# Editing a minibinder against dolichol-phosphate mannosyltransferase subunit 1

The target, eukaryotic dolichol-phosphate mannosyltransferase subunit 1: MASKEGSRTPPRSRREPGGRAPRQDKYSVLLPTYNERENLPLIVWLLVKSFSESGINYEIIIIDDGSPDGTRDVAEQLEKIYGSDKILLRPREKKLGLGTAYIHGMKHATGNYIIIMDADLSHHPKFIPEFIRKQKEGNFDIVSGTRYKGNGGVYGWDLKRKLISRGANFVTQILLRPGASDLTGSFRLYRKEVLQKLIEKCVSKGYVFQMEMIVRARQLNYTIGEVCN

The starting design, an 88-residue minibinder: MSKKKKKNFEDEFDEFEKFLKQFQKLFDKKAKKFKKSSSGGKSNSKGEKDYKFFEKFYPPTKKNFKKFMKREYEEDEERERREEEERQ

Structure prediction before any mutation:
């Protein structure tokens, strides 16, 4: 009679003291949400599919800013489906600016790499393995997504033109610099320590925060790779 | 859409639909609890909210998947066209 005991093996890691196991790269996704109840199951499903198919160690940190539409309830169900070791719900009571959402999420990140992206389906997680491959090949500190090499996408240029036409504020002058196409992207991979240092130096709130991070990264001579997505 | 890309889309949609059924099972459990405790005032209200939330959730999420995947297919074709032009 076949025994179920013959198919059980104890996990090897249970026998060893800590400190001897090789460290494995782990990717923490910071996913700020506000009123994304309809997109959140899809973006999380796509993330899990991409990571699992590539054998990538990951966690997804959902920072919900007090959504009134039921987004938090959806996030709780996702946590039940995938497990609390993969889906980390870290809510806030209200919107406090995008940069502060990243700071809040970073407190809970256990990965040595951080991926930031929007929950609004602007970006497909299928490119994450390419971001990771790019980072490893070039040993980059940051990998940024762009729709077109050298321009940031068709609608990104129209936005840059509108911002420039509003005058000479400091942000619009930065948009004229080479590489400006990657200043507005919200799909990026960072070394954790690099993102921590950039966040400490940024003073902006809201959407300008994304642009400030890249400007400061260049000022600190961090290396930036690009993935056309 | 090529035959390979169309088949991959349909397979991926089927996988996503199976995932959405997990949500349906959770809300069905809450709906059954609501029916069994229909004489409870505040728990009736909570169960009804959960059921109505699912009714609003399920169809738009499937529509969003189809819209998203169509956009990604079109962008993949544009990307492939651009790469082909660069090789020439």
């Amino acid at each position: 009679m076949a025994s179920k005991e013959g198919s059980r093996t104890p996990p090897r890691s249970r026998r060893e003291p800590g400190g001897r196991a090789p460290r494995q790269d782990k990717y923490s996704v910071l996913l700020p949400t506000y009123n994304e109840r309809e997109n959140l199951p899809l973006i999380v499903w796509l993330l899990v599919k991409s990571f699992s198919e590539s054998g990538i160690n990951y966690e997804i940190i959902i920072i919900d800013d007090g959504s009134p539409d039921g987004t938090r309830d959806v996030a709780e169900q996702l946590e039940k489906i995938y497990g609390s070791d993969k889906i980390l719900l870290r809510p806030r009571e209200k919107k406090l600016g995008l940069g502060t959402a990243y700071i809040h999420g970073m407190k809970h990140a256990t990965g040595n790499y951080i991926i930031i992206m929007d929950a609004d389906l602007s970006h497909h997680p299928k490119f994450i393995p390419e971001f990771i491959r790019k980072q490893k090949e070039g040993n980059f500190d940051i990998v940024s997504g762009t729709r077109y090499k050298g321009n940031g996408g068709v609608y990104g240029w129209d936005l840059k033109r509108k911002l420039i036409s509003r005058g000479a504020n400091f942000v619009t002058q930065i948009l004229l610099r080479p590489g400006a196409s990657d200043l507005t992207g919200s799909f990026r991979l960072y070394r954790k320590e690099v993102l921590q240092k950039l966040i400490e130096k940024c003073v902006s709130k809201g959407y300008v925060f994304q642009m400030e991070m890249i400007v400061r990264a260049r000022q600190l001579n961090y290396t930036i790779g690009e993935v056309c997505n | 859409m090529s035959k390979k890309k169309k088949k991959n889309f349909e397979d991926e949609f089927d996988e996503f639909e199976k995932f959405l059924k997990q949500f349906q099972k959770l809300f069905d459990k809450k709906a059954k609890k609501f029916k069994k405790s229909s004489s409870g005032g505040k728990s009736n209200s909570k169960g009804e909210k959960d059921y109505k939330f699912f009714e609003k959730f399920y169809p738009p999420t499937k529509k969003n998947f189809k819209k998203f995947m169509k956009r990604e297919y079109e962008e993949d074709e544009e990307r492939e066209r651009r790469e082909e032009e660069e090789r020439q």

The binder began with two helices laid across a largely helical site. At its center were the target's nonpolar Pro41, Leu42, Trp45, Leu46, Val74, Leu78 and Ile81, and around the rim were charged residues such as Glu38, Lys49, Asp73 and Lys126. Every structure and change in binding described here was computed, and none was measured.

## Step 1: K56R

Binder Lys56, in the second helix, grazed the target's Arg37 and Glu38. With arginine there, predicted binding was essentially unchanged. The new side chain only brushed Arg37, so exchanging positive charges at this edge probably mattered little. The starting design remained the running best.

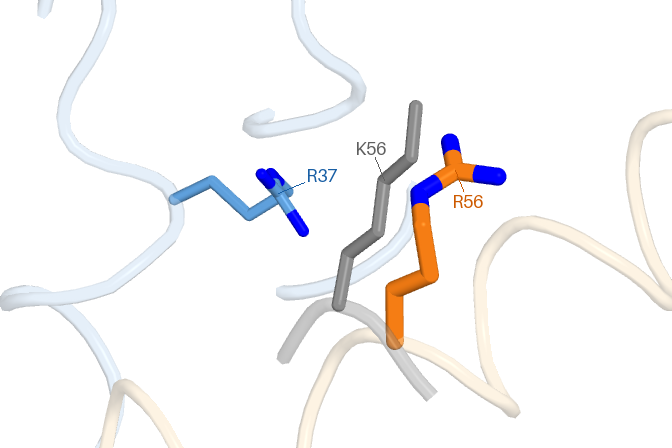
K56R beside target Arg37, with the old side chain in gray, the new one in orange and target residues in blue. Here and below, any dashes link polar atoms that lie close in one sampled model; the description keeps to bonds found in a majority of the models.

## Step 2: E72L

In the binder's second helix, Glu72 lay against target His124 and formed a salt bridge with target Lys126. The leucine variant was predicted to bind more weakly and was dropped. It could not be placed reliably on the target, but leucine's inability to form side-chain hydrogen bonds may suit this polar spot poorly.

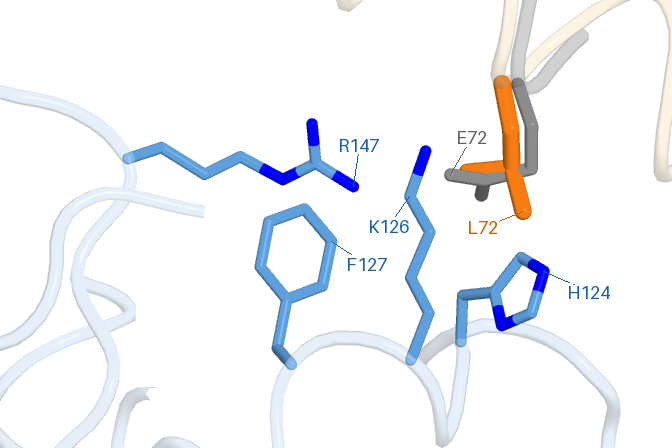
E72L with target His124, Lys126, Phe127 and Arg147.

## Step 3: D50R

Asp50, early in the binder's second helix, had no consistent contact with the target. Its replacement was computed to be favorable and became the running best. Arg50 rested against target Asp73 and formed a salt bridge with it. A long, positive side chain likely found a partner that the short, negative one would have repelled.

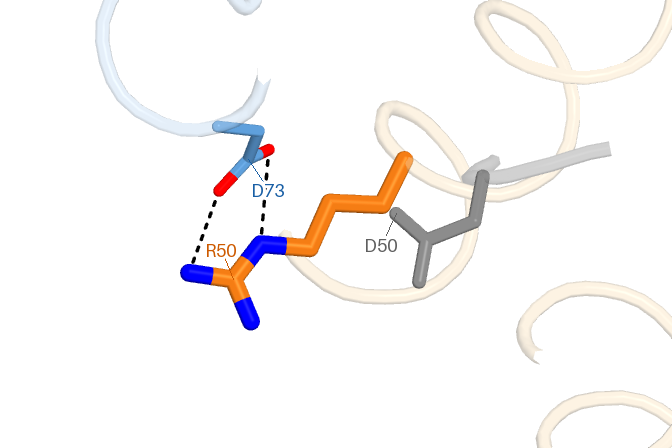
D50R and target Asp73, with the old binder overlaid on the new pose.

## Step 4: E12Q+F68V

Binder Glu12, in the first helix, touched target Trp45 and paired with Lys49. Binder Phe68, in the second, sat against target Leu46, Leu121 and His124. Predicted binding became much weaker, and the pair was discarded. No dependable pose emerged. Losing a charge, losing a large ring, or both could have been responsible.

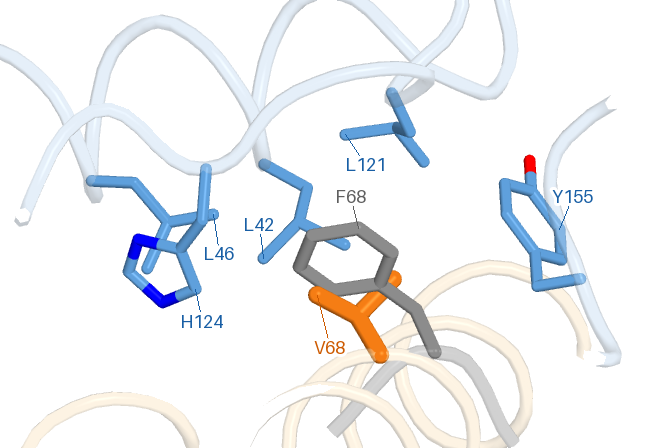
F68V with target Leu42, Leu46, Leu121, His124 and Tyr155.

## Step 5: E12A

This step changed only binder Glu12, the neighbor of target Trp45 and Lys49. Alanine was computed to be unfavorable, so glutamate stayed. Ala12 hardly reached Trp45 and lost the salt bridge, suggesting that the position benefits from length, negative charge or both.

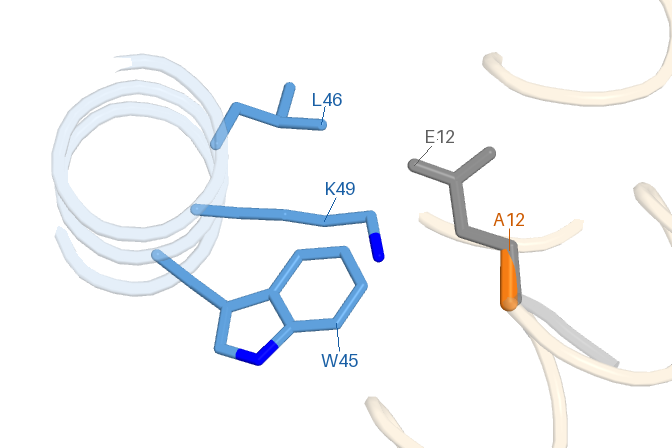
E12A with target Trp45, Leu46 and Lys49.

## Step 6: F23Y

Phe23, in the binder's first helix, nestled among target Val74, Gln77, Leu78 and Ile81. The tyrosine variant was predicted to bind far more weakly and was set aside. Tyr23 touched Pro41, Gln77 and Ile81 but left Val74 and Leu78, while binder Phe57 lost its contact with Pro41. The added hydroxyl was probably hard to accommodate in this tight, mostly nonpolar space.

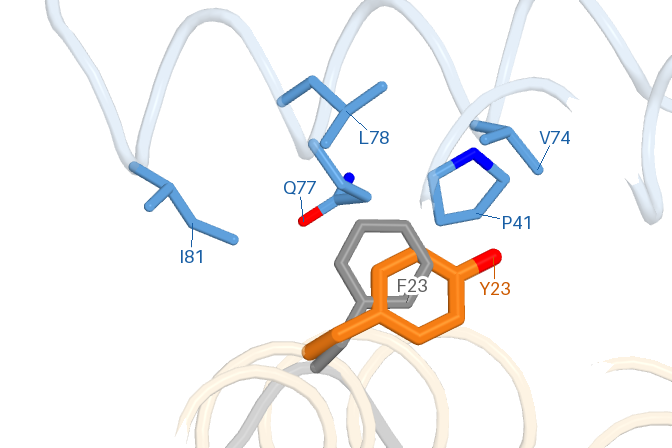
F23Y with target Pro41, Val74, Gln77, Leu78 and Ile81.

## Step 7: E15P+R50K

Binder Glu15, in the first helix, leaned on target Trp45, and binder Arg50 paired with target Asp73. Together the replacements were computed to be unfavorable, and neither was kept. Pro15 and Lys50 only skimmed those partners, and binder Glu12 and Phe65 came off Trp45. Proline may have distorted the helix, and lysine is shorter than arginine, but their effects could not be separated.

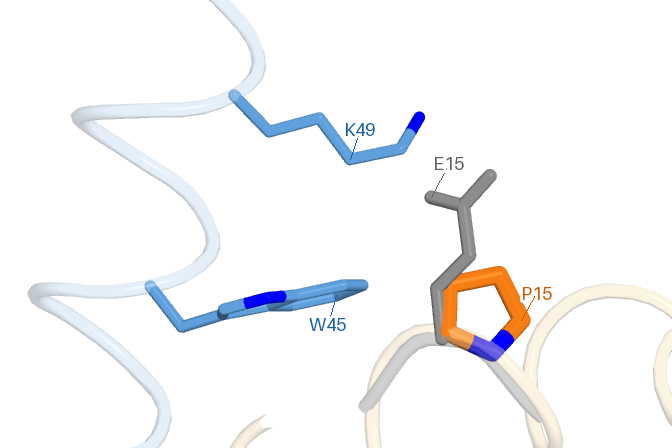
E15P with target Trp45 and Lys49.

## Step 8: M69S+E75Q

In the binder's second helix, Met69 lightly touched target Leu46 and His124, while Glu75 had no lasting contact in the running best. Weaker binding was predicted, and the pair was left behind. Ser69 made no regular contact, Gln75 brushed target Arg147, and binder Phe57 lost touch with target Pro41. These modest shifts did not clearly explain the result.

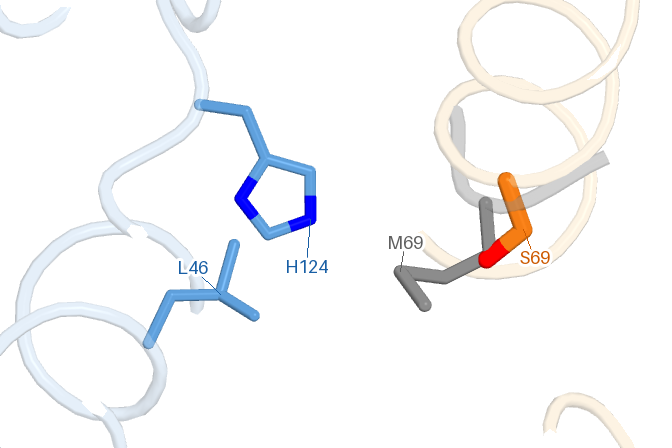
M69S with target Leu46 and His124.

## Step 9: F23L+E72H

Binder Phe23 sat among target Val74, Gln77, Leu78 and Ile81, and binder Glu72 met target His124 and Lys126. This variant was predicted to bind more tightly and took over as the running best. Leu23 settled against Pro41 and Ile81. His72 lay against His124 and Lys126 and hydrogen-bonded to the latter, including through a backbone interaction.

Leucine kept position 23 nonpolar, unlike the earlier tyrosine, and histidine kept position 72 polar, unlike the earlier leucine. Either or both could have supplied the gain.

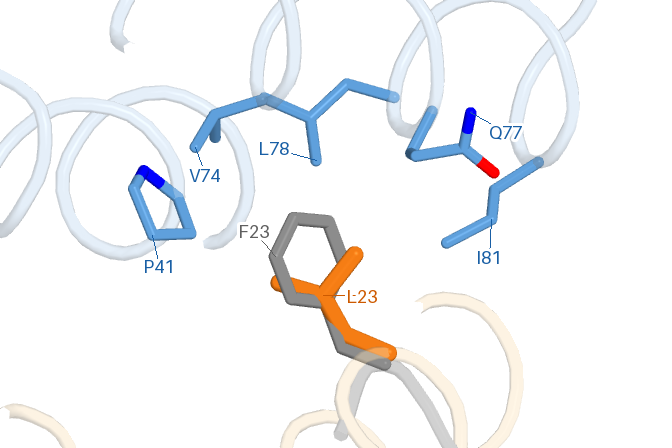
F23L with target Pro41, Val74, Gln77, Leu78 and Ile81.

## Step 10: N64K

Asn64, in the binder's second helix, did not consistently reach the target. Lysine was computed to be favorable, making this the new running best. Lys64 formed a salt bridge with target Glu38, hydrogen-bonded to Asn39 and lay along Leu42. It likely fitted because its carbon chain could cover nonpolar surface while its charged tip reached the polar rim.

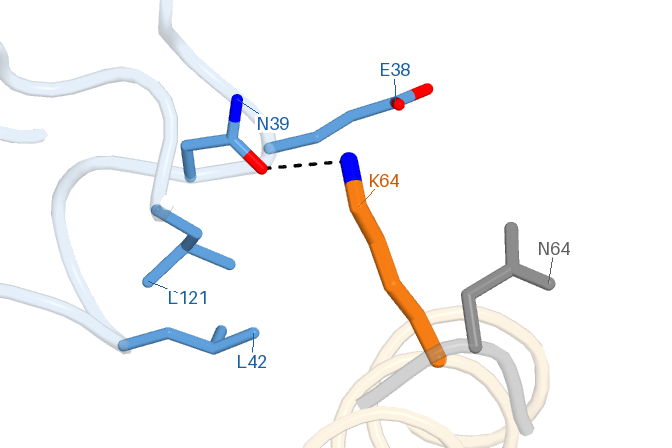
N64K with target Glu38, Asn39, Leu42 and Leu121.

## Step 11: E12N+K30E

In the binder's first helix, Glu12 lay against target Trp45 and Lys49, and Lys30 formed a salt bridge with target Asp73. The combination was computed to be strongly unfavorable and was dropped. Asn12 hydrogen-bonded to Lys49 but no longer rested on Trp45. Glu30 gave up Asp73 for target Lys80. The new polar contacts apparently did not make up for the old ones, though neither replacement could be singled out.

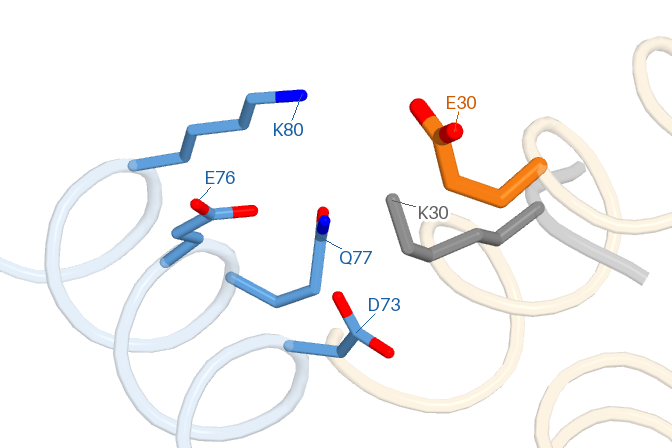
K30E with target Asp73, Glu76, Gln77 and Lys80.

## Step 12: K30E+F34K

Binder Lys30, the partner of target Asp73, was now changed alongside Phe34, a first-helix residue with no stable target contact. The design was predicted to bind more weakly and was not retained. Glu30 paired with target Lys80 and hydrogen-bonded to Gln77, while Lys34 stayed clear of the target. Both variants containing K30E lost its Asp73 salt bridge, a plausible cause, although this replacement was never tried alone.

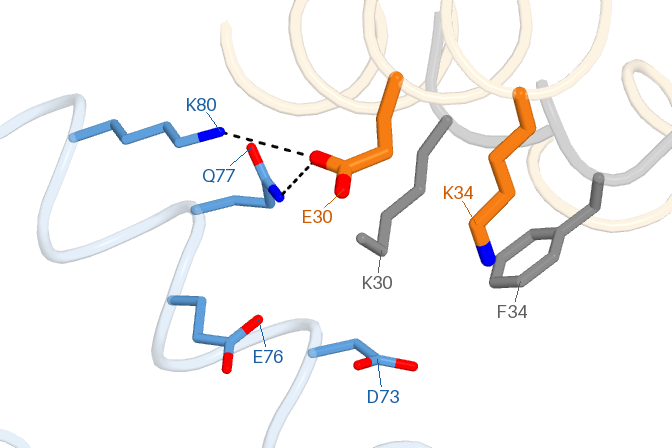
K30E+F34K with target Asp73, Glu76, Gln77 and Lys80.

## Step 13: E75R

Glu75, in the binder's second helix, still had no persistent target partner. Arginine there was computed to be unfavorable, and the running best stood. Arg75 hydrogen-bonded to the backbone of target Ser122 but also pressed against Arg147. Repulsion between the positive charges may have outweighed the added contacts.

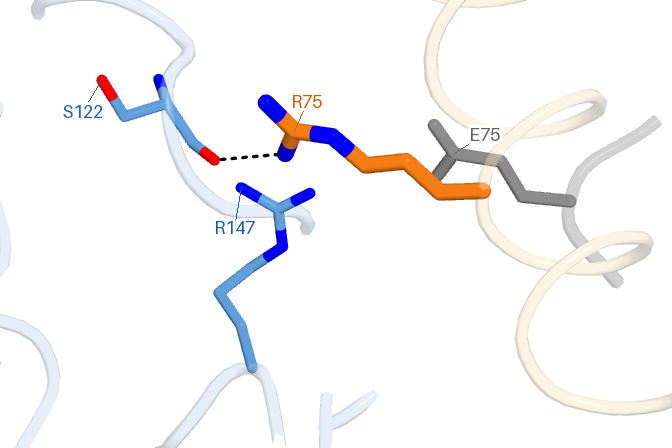
E75R with target Ser122 and Arg147.

## Step 14: E17K

Glu17, in the binder's first helix, made no regular contact with the target. Predicted binding weakened with lysine, which was not carried forward. Lys17 did not engage the target either, and contacts elsewhere were both gained and lost, leaving no clear explanation.

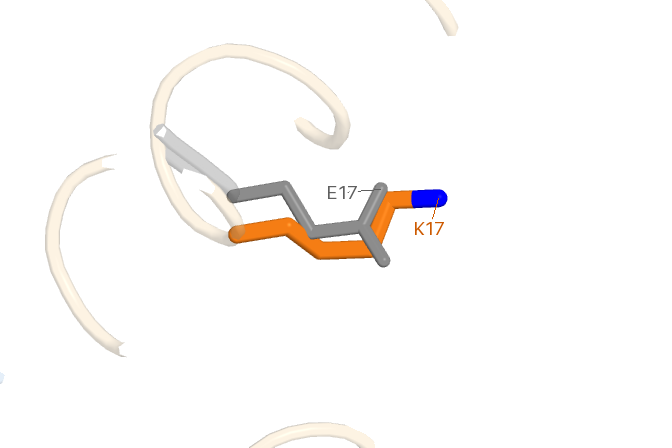
E17K, with no target residue near enough to be drawn.

## Step 15: F16L

In the binder's first helix, Phe16 rested on target Leu42 and Trp45. The leucine variant was predicted to bind more weakly, so phenylalanine stayed. Leu16 kept the same partners, but a smaller, nonaromatic side chain may have covered them less well.

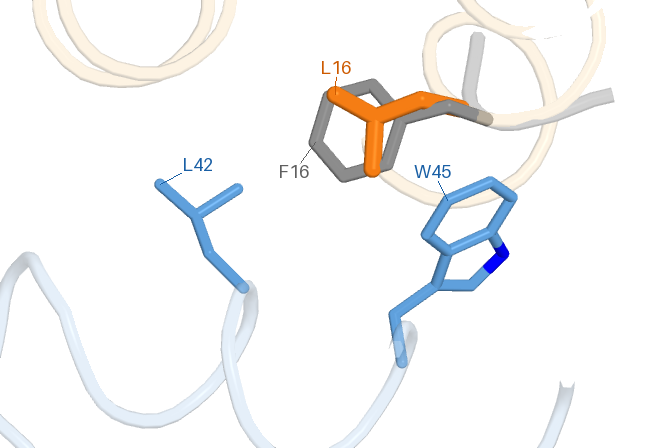
F16L with target Leu42 and Trp45.

## Step 16: F19V

Binder Phe19, also in the first helix, fitted among target Pro41, Trp45, Leu78, Ile81 and Tyr82. Valine was computed to be highly unfavorable and was discarded. Val19 lost Pro41 and only grazed the others. It was probably too short to fill the pocket, and its branched shape also suits helices poorly.

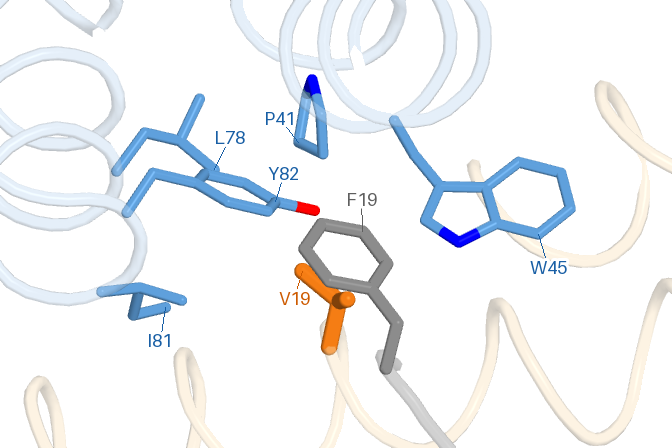
F19V with target Pro41, Trp45, Leu78, Ile81 and Tyr82.

## What this target wants from a binder

The overall best came from step 10 and carried F23L+D50R+N64K+E72H. It had a confidently modelled interface and was predicted to bind much more tightly than the starting design.

Its sequence: MSKKKKKNFEDEFDEFEKFLKQLQKLFDKKAKKFKKSSSGGKSNSKGEKRYKFFEKFYPPTKKKFKKFMKRHYEEDEERERREEEERQ

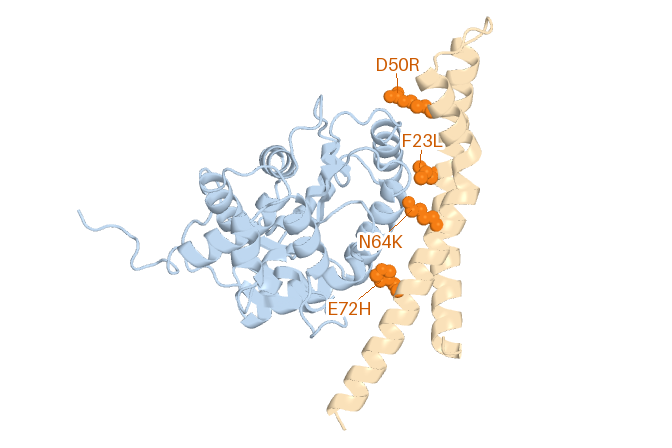
The final complex, with the target in pale blue, the binder in pale orange and side chains that differ from the start as orange spheres.

At the center, the predictions favor large nonpolar side chains: binder Phe19 in the pocket between target Pro41, Trp45 and Tyr82, and Phe16 over Leu42 and Trp45. Binder Phe65 and Phe68 extended this layer across target Leu46, though neither was tested alone. Position 23 appears to suit phenylalanine or leucine.

At the rim, they favor long side chains of complementary charge: binder Arg50, and probably Lys30, at target Asp73; Lys64 at target Glu38; and Glu12 beside target Lys49. Binder position 72 seems to need a hydrogen-bonding residue, such as histidine or glutamate, near target His124 and Lys126.

The predictions argue against shrinking binder residues 12, 16 or 19, and against tyrosine at 23, leucine at 72 or arginine at 75, next to target Arg147. As E17K suggested, even a replacement with no target contact can weaken predicted binding.